# A nanobody against a RelE/StbE family toxin

The target is a type II toxin-antitoxin mRNA interferase of the RelE/StbE family, from candidate-phyla bacteria. The binder is a nanobody of 112 residues.

Target sequence: MNKDQQKVDYSKTFDKQLRKSPLKIKIAFRRRLELFLQNSFHPILNNHPLSGKLAGYRSINITGDWRAIYSKANNTKGDTLIVFEMIGTHSQLYKN

Starting nanobody: EVQLVESGGGLVQAGGSLRLSCVASGITISSDRMAWYRQPPGNERDWVATIRDDKTYPADSVKGRFTVSRDNAKNTLYLQMNSLEPEDTATYYCWDIRHGIWGQGTLVTVSS

Structure prediction before any mutation:
């Protein structure tokens, strides 16, 4: 769909995690983001809600066991806010 | 144990202003992503604005009229609403995304 009222932003934590990630992951994230913006429920993304400590967030697959965690808010007027909160491997995101 | 309590709702004339409060207990709002939603009569809850740390994100539909802020010392989230119109009539809720909890809501009625 179009993006005329869609905002995408990144948390400070996400930016730090992405900067520390391998070049392969930086490239893969950009490709998955492009796909996400065209169709956030494309099957390769495995876009799903999270539970427990991460209730209220959603996950998309980047590559291998790497995931990006994001939050979404939207309203009936077509406004949408997407914030990418974390990126990492499964163990990195769910430790503790 | 975690609780959000909204207050400050009431009856106001169109063009008027109102400030809502959301007092949090059991969590510290300075580290959480918080939001305001509203539920017009007979409708679903609808996103209004989000705040996290030093950034605020009003929905475009309320931008310029509504401002989100917080007072960390009081563990309280605020929604300043200006230039109110009858379509802003709703029960307003604060929401804590990290814990997945809602407050009980505060009713705002805007008369023409």
């Amino acid at each position: 769909m179009n993006k005329d009222q869609q905002k995408v932003d990144y948390s400070k934590t996400f930016d730090k995690q992405l900067r520390k990630s391998p070049l392969k992951i930086k490239i893969a994230f950009r490709r998955r983001l492009e796909l996400f913006l065209q169709n956030s429920f494309h099957p390769i993304l495995n876009n799903h809600p999270l539970s427990g400590k991460l209730a209220g967030y959603r996950s998309i697959n980047i590559t291998g066991d790497w995931r990006a965690i994001y939050s979404k808010a939207n309203n009936t007027k077509g406004d949408t806010l997407i914030v990418f909160e974390m990126i990492g491997t499964h163990s990195q995101l769910y430790k503790n | 144990e975690v609780q959000l309590v909204e207050s400050g709702g009431g009856l106001v004339q169109a063009g008027g202003s109102l400030r809502l409060s959301c007092v949090a207990s059991g969590i510290t709002i300075s580290s959480d992503r918080m939001a305001w939603y509203r539920q017009p009569p007979g409708n679903e809850r609808d996103w209004v604005a989000t705040i996290r740390d030093d950034k605020t994100y009003p929905a475009d539909s309320v931008k310029g009229r509504f401002t989100v802020s917080r007072d960390n010392a009081k563990n309280t989230l605020y929604l300043q609403m200006n230039s109110l119109e009858p379509e802003d009539t709703a029960t307003y809720y604060c929401w804590d995304i990290r814990h997945g909890i809602w407050g009980q809501g505060t009713l705002v009625t805007v008369s023409s």

The site lies mainly on the target's strands, including K7, D9, S71, A73, N74, N75, D79, L81, V83 and E85, and extends to a loop carrying A55, G56 and Y57. Numbering is sequential along each chain and follows no antibody scheme. Both chains have a Y57.

Every structure and effect on binding here comes from computation, not experiment. Each round mutates the best design so far, called the reference, which is initially the starting nanobody. All mutations are in the binder.

## The binder's three CDRs

Q: Would R33I be expected to hurt the binder's grip on the target?

A: No, predicted binding holds steady, and the reference stays. In CDR1, R33 forms a salt bridge with target E85. Isoleucine loses the charge but still rests against E85, suggesting that the bridge is dispensable in this design.

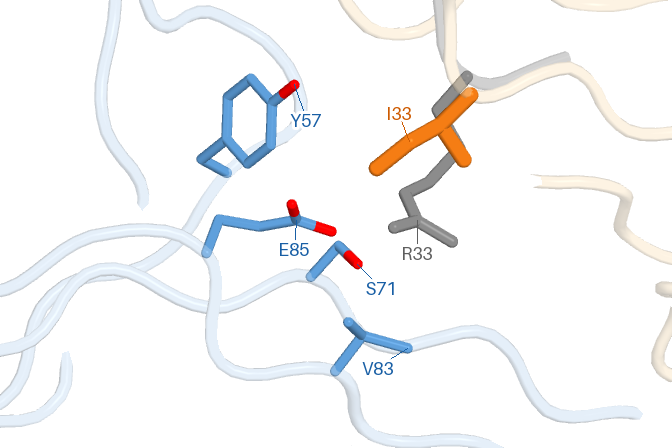
R33I near target Y57, S71, V83 and E85, with the old side chain gray, the new one orange and target residues blue. Here and below, any dashes link polar atoms that lie close in one sampled model; the text goes by what most predictions agree on, which may be fewer bonds.

Q: Would R52P+A59I+I97L make a stronger or a weaker candidate?

A: Much weaker, the prediction says, and it is dropped. In CDR2, R52 grazes target S11 and E85, and A59 sits against target D79. In CDR3, I97 meets target G56, Y57 and S71. The variant has no reliable placement, so no single mutation can be blamed.

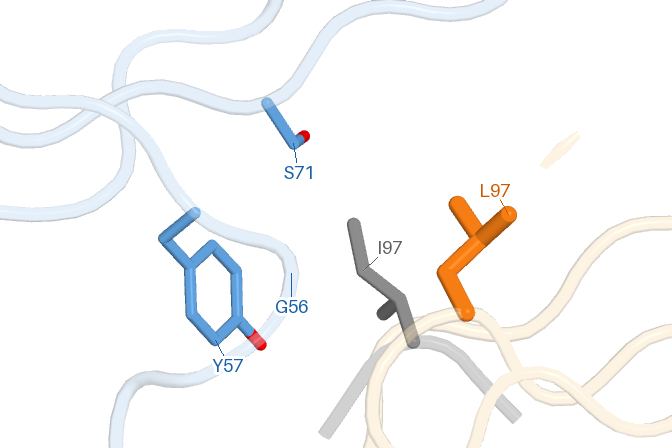
I97L beside target G56, Y57 and S71.

Q: Relative to the reference, would I97F be expected to raise or lower binding?

A: Lower it, most likely, so I97 stays. The model cannot place this variant with confidence. A rigid aromatic ring may fit poorly where isoleucine lies against target G56, Y57 and S71.

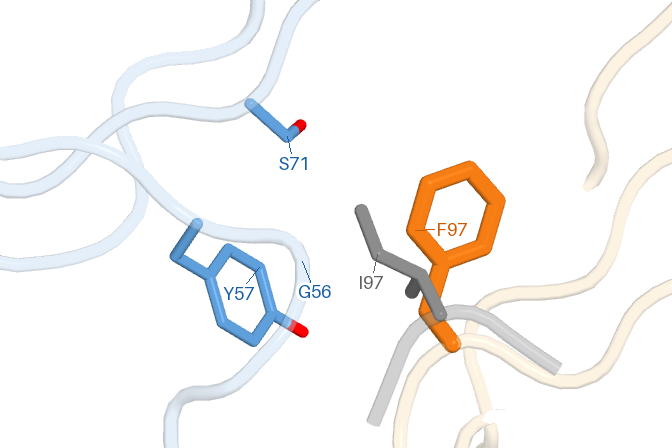
I97F with target G56, Y57 and S71.

## CDR2 and the target's D9 and D79

Q: True or false: K55N+A59H makes a weaker binder in the model.

A: True, predicted binding becomes far weaker, and the pair is discarded. Asparagine cannot reproduce K55's salt bridge with target D9, and histidine adds bulk beside target D79. Either could matter, but no dependable pose emerges to distinguish them.

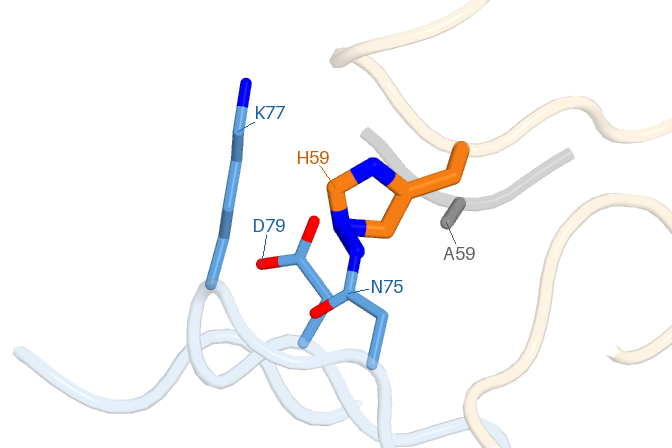
A59H near target N75, K77 and D79.

Q: Does R33T+T50Y+A59H favour predicted binding or disfavour it?

A: It strongly disfavours it in the model, and the reference stays. Threonine removes the charge facing target E85, while rings replace the small T50 and A59, which touch target L81 and D79. Crowding is plausible, though the pose is too uncertain to show it.

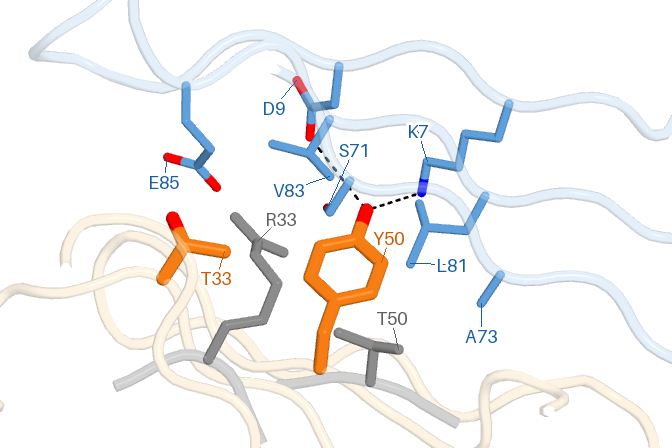
T50Y and R33T among target K7, D9, S71, A73, L81, V83 and E85.

Q: Would R52K+Y57H be expected to hurt the binder's grip?

A: No, computed binding is about the same, and the pair is not adopted. K52 only brushes target E85. In CDR2, histidine preserves the tyrosine's hydrogen bond to target D9 and its contact with D9 and L81, so another polar ring seems able to serve. Binder I97 loses touch with target S71.

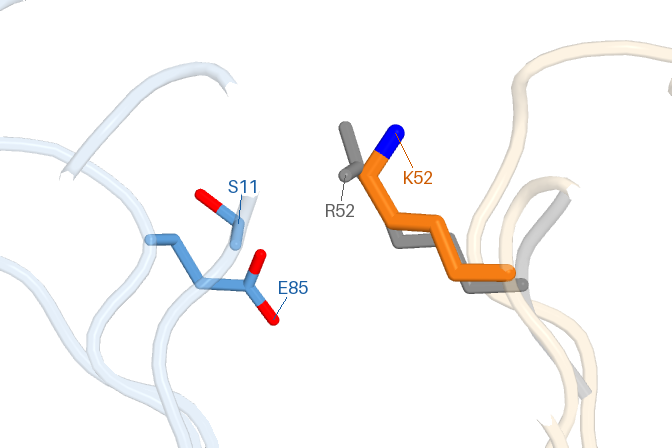
R52K with target S11 and E85.

Q: Would R33P+Y57F+R98F make a stronger or a weaker candidate?

A: Neither; it is predicted to be equivalent, and the reference stays. P33 gives up target E85 and grazes target Y57. Binder F57 still lies against target D9 and L81 but lacks the hydroxyl to bond with D9. In CDR3, F98 skims target K53 and Y57 as arginine did, plus A55. Binder I97 loses target G56 and S71.

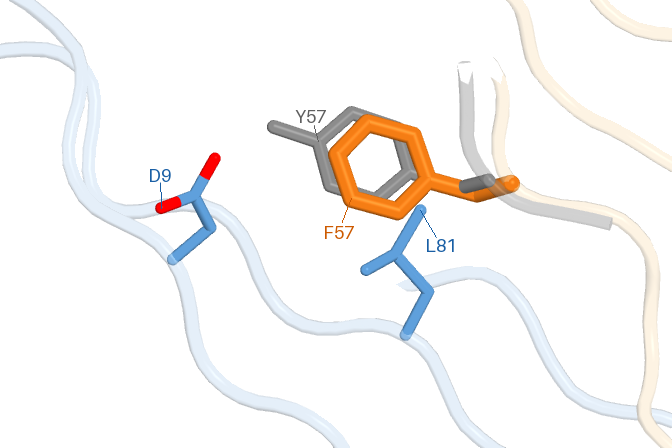
Y57F against target D9 and L81.

Q: Would A59N be expected to raise or lower binding?

A: Lower it sharply, by prediction, so alanine stays. The variant finds no convincing pose. With this mutation isolated, the likely reading is that there is little room beside target D79, which also fits the earlier variants carrying isoleucine or histidine here.

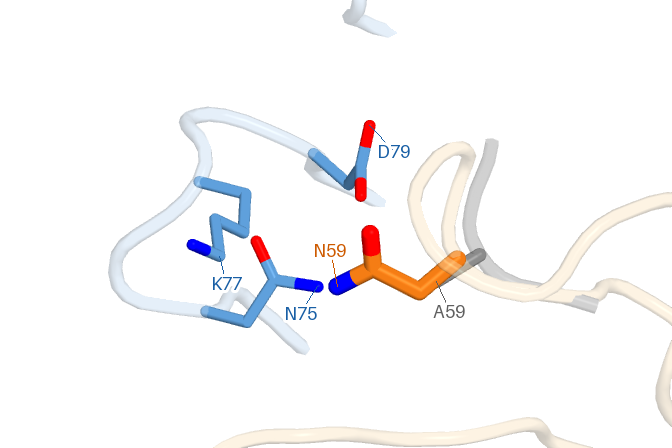
A59N laid onto the reference pose, near target N75, K77 and D79.

## Around the target's V83 and E85

Q: True or false: R52L+I97D+G100K makes a weaker binder in the model.

A: False, predicted binding becomes stronger, and this is the new reference. L52 lightly touches target S11 and E85, as arginine did, and also the hydrophobic V83. D97 trades isoleucine's packing for a hydrogen bond to target Y57. Glycine 100 in CDR3 had no lasting contact, whereas lysine bonds to the backbone of target A55. Binder D53 also gains a bond to the target's K12 backbone. The credit cannot be divided among the mutations.

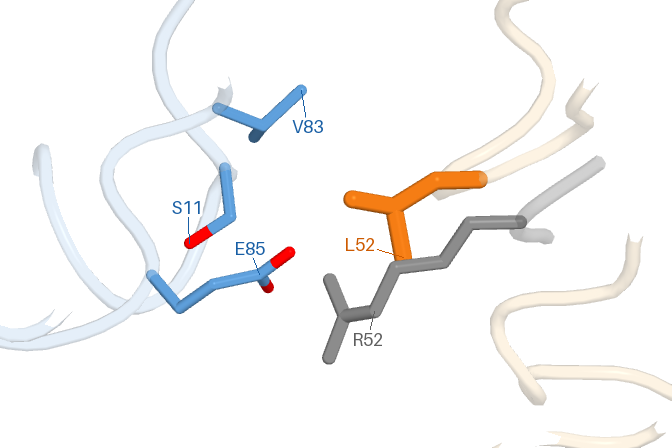
R52L beside target S11, V83 and E85.

Q: Does R33P+Y57F favour predicted binding or disfavour it?

A: It heavily disfavours it in the model and is dropped. The pair removes the groups that form the salt bridge to target E85 and the hydrogen bond to target D9, and no trustworthy pose remains. Both mutations were tolerated alongside R98F in the starting design, so their effect seems to depend on the surrounding sequence.

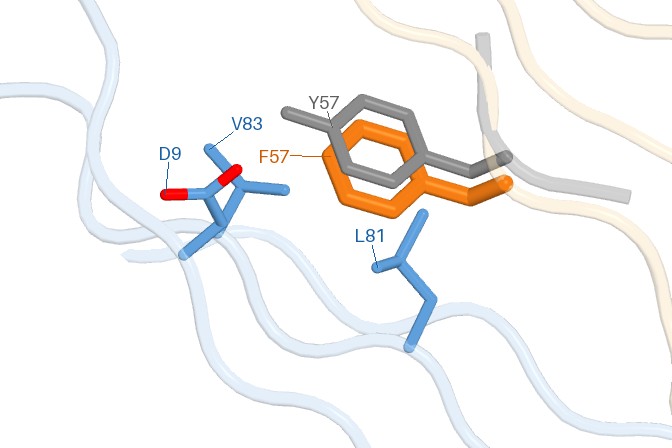
Y57F overlaid on the reference pose, with target D9, L81 and V83.

Q: Would R33L+L52E+K100N be expected to hurt the binder's grip?

A: Yes, predicted binding weakens greatly, and the reference stays. Leucine cannot form a salt bridge with target E85, glutamate brings negative charge near that same acid, and asparagine may not reach target A55. With the placement uncertain, these remain possibilities.

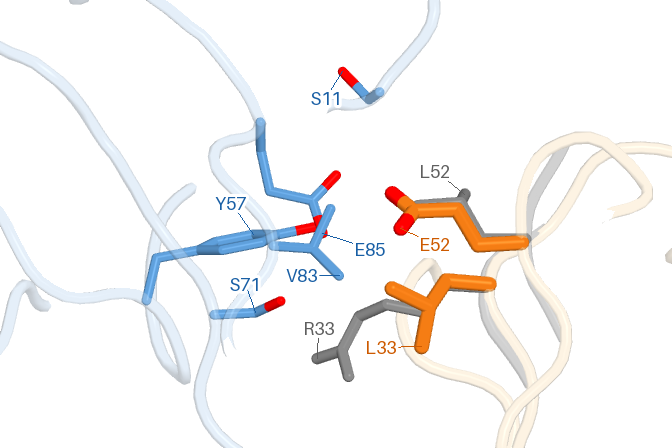
L52E and R33L superimposed on the reference pose, near target S11, Y57, S71, V83 and E85.

Q: Would R33I+D53G make a stronger or a weaker candidate?

A: Stronger, the prediction suggests, and it becomes the reference. I33 replaces the salt bridge to target E85 with simple contact, and G53 in CDR2 lets go of target K12. Framework W47 gains a backbone-to-backbone hydrogen bond with target N74 and contact with T80, while L52 settles against target V83. D97 and K100 lose their hydrogen bonds.

Glycine may let the binder reseat itself. However, R33I was tried alone only in the starting design, so neither mutation can claim the gain.

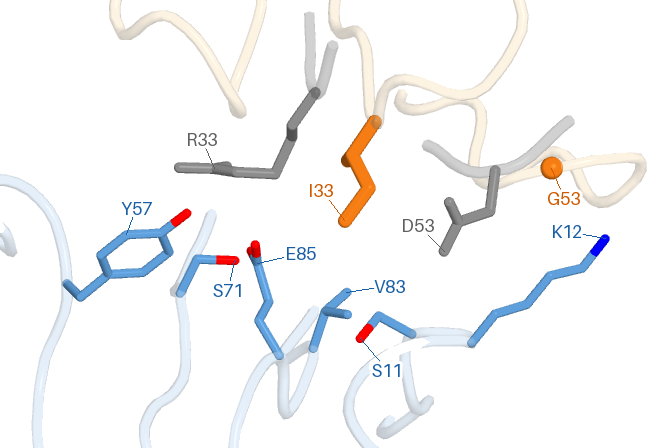
R33I and D53G with target S11, K12, Y57, S71, V83 and E85.

Q: Would L52E+D97V+K100N be expected to raise or lower binding?

A: Lower it a great deal, most likely, and it is set aside with its pose unresolved. L52 now lies against target D9 and V83, where glutamate could be repelled by one and poorly suited to the other. Valine removes the charge that D97 holds near target E85, and asparagine shortens the side chain touching target Y57. Their separate effects are unknown.

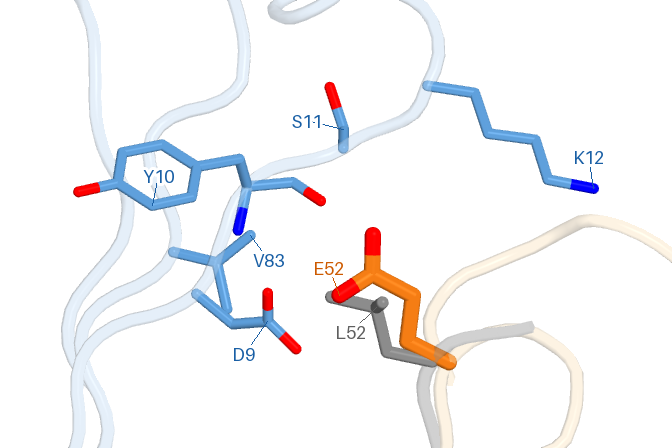
L52E laid onto the reference pose, among target D9, Y10, S11, K12 and V83.

## CDR2 and the neighbouring framework

Q: True or false: P58L makes a weaker binder in the model.

A: False, predicted binding strengthens, and P58L joins the reference. Neither proline nor leucine at this CDR2 position keeps in contact with the target. Binder D60 moves against target D79, and binder K63 approaches the like-charged target K7. Binder W47, A59 and S61 lose contact with target T80, D79 and K77, respectively. These shifts do not explain the gain, though removing proline may relax the backbone.

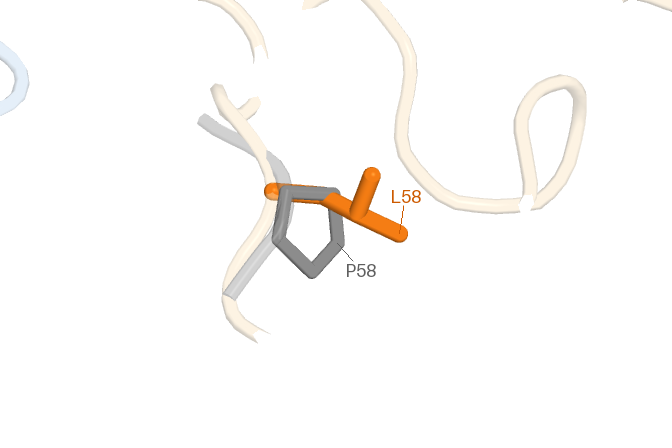
P58L, with no target residue close enough to be drawn.

## CDR3, its neighbours and the target's Y57

Q: Does D97M favour predicted binding or disfavour it?

A: It strongly disfavours it in the model, so D97 stays. Methionine removes an apparent repulsion with target E85 and nestles against target Y57 and S71. Binder L52 and A59 also gain contacts, but K100 loses target G56 and Y57. The longer side chain may displace the lysine.

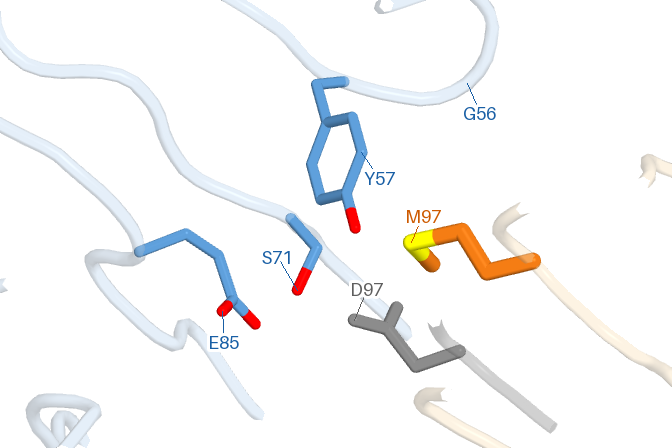
D97M near target G56, Y57, S71 and E85.

Q: Would I33L+D97N be expected to hurt the binder's grip?

A: Yes, computed binding becomes far weaker, and the pair is rejected. Leucine touches target V83 where isoleucine touched E85, and N97 turns the like-charge encounter with E85 into a hydrogen bond. Both look reasonable, so the contacts leave the loss unexplained.

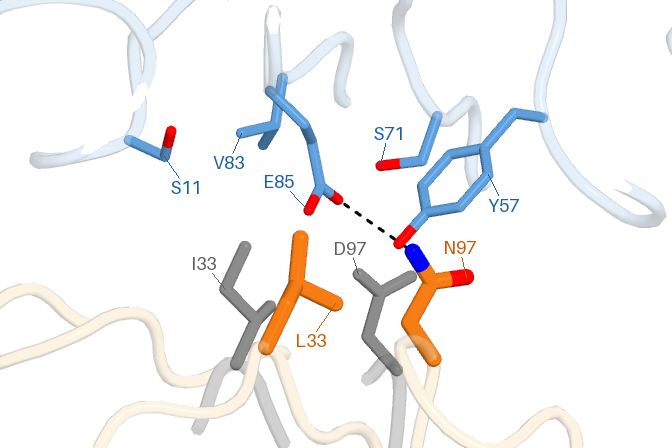
D97N and I33L with target S11, Y57, S71, V83 and E85.

Q: Would K100W make a stronger or a weaker candidate?

A: Much weaker, by prediction, so lysine stays. Tryptophan keeps contact with target G56 and Y57, adds A55 and hydrogen-bonds to that tyrosine, as binder D97 now does too. Yet binder I33 loses target E85. The ring may shift the binder, or lysine's charge may be useful near the acidic D97.

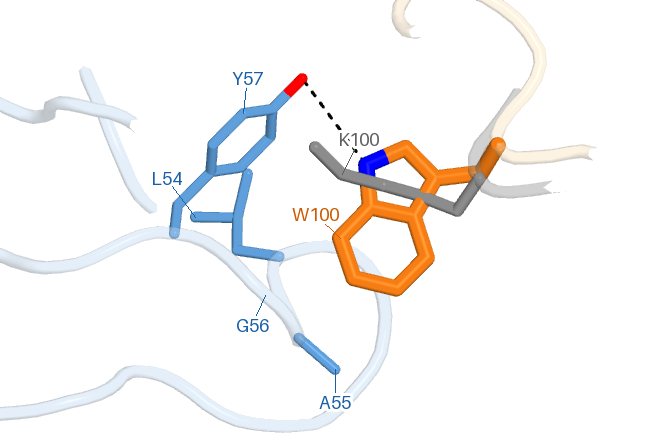
K100W beside target L54, A55, G56 and Y57.

Q: Would I33R+L52N be expected to raise or lower binding?

A: Lower it, most likely, and the reference stays. R33 forms salt bridges with target D9 and E85 and touches V83, while N52 bonds to D9 but loses V83. Binder D60 pairs with target K7, and K100 exchanges its packing on the target loop for a hydrogen bond to Y57. The new polar bonds may not repay the cost of shedding water and losing leucine's hydrophobic contact.

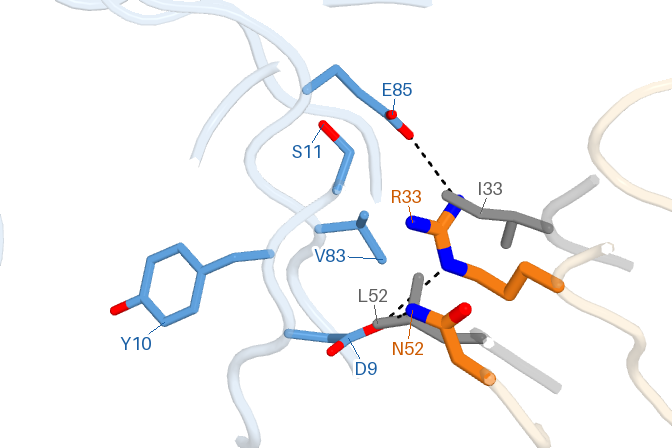
I33R and L52N among target D9, Y10, S11, V83 and E85.

Q: True or false: K100F makes a weaker binder in the model.

A: True, predicted binding falls steeply, and K100 stays. Phenylalanine spreads across target L54, A55, G56 and Y57, and binder D97 bonds to that tyrosine. As with tryptophan, binder I33 loses target E85, suggesting that a ring here gains local contact at the expense of the overall fit.

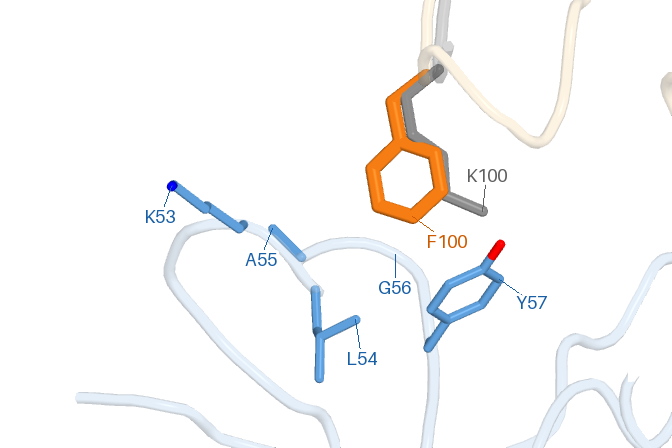
K100F with target K53, L54, A55, G56 and Y57.

## The whole interface

The best design is the reference carrying R33I+R52L+D53G+P58L+I97D+G100K. It is predicted to bind far better than the starting nanobody, with a confidently modelled interface.

Final nanobody: EVQLVESGGGLVQAGGSLRLSCVASGITISSDIMAWYRQPPGNERDWVATILGDKTYLADSVKGRFTVSRDNAKNTLYLQMNSLEPEDTATYYCWDDRHKIWGQGTLVTVSS

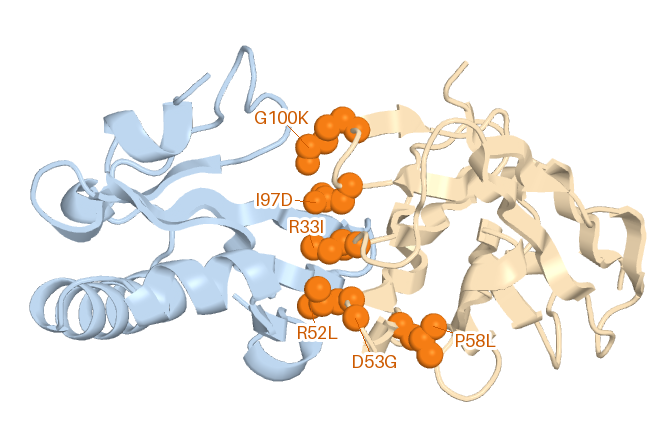
The final complex, with the target pale blue, the binder pale orange and side chains that differ from the start shown as orange spheres.

The predictions favour a binder whose framework and CDR2 lie along the target's strands. Binder D46 hydrogen-bonds to target T76, while W47 covers target A73, N74, D79 and L81 and bonds through its backbone to N74 and N75. Neither was mutated, so their importance is inferred from contacts. Binder T50 touches target L81, and target D9 takes a salt bridge from binder K55 and a hydrogen bond from binder Y57, where histidine also served in the starting background.

Around target V83 and E85, the predictions favour hydrophobic side chains, I33 and L52, together with glycine at binder position 53. They prefer leucine to proline at 58 and a small residue at 59. In CDR3 they favour aspartate at 97, despite its closeness to target E85, and lysine at 100 against target G56 and Y57.

They argue against enlarging binder position 59, placing phenylalanine or methionine at 97, or putting aromatic rings at 100. Glutamate at 52 is also suspect, though it was never tried alone. Extra salt bridges, hydrogen bonds and contacts do not by themselves improve predicted binding to this target, so each mutation needs judging in the whole design that carries it.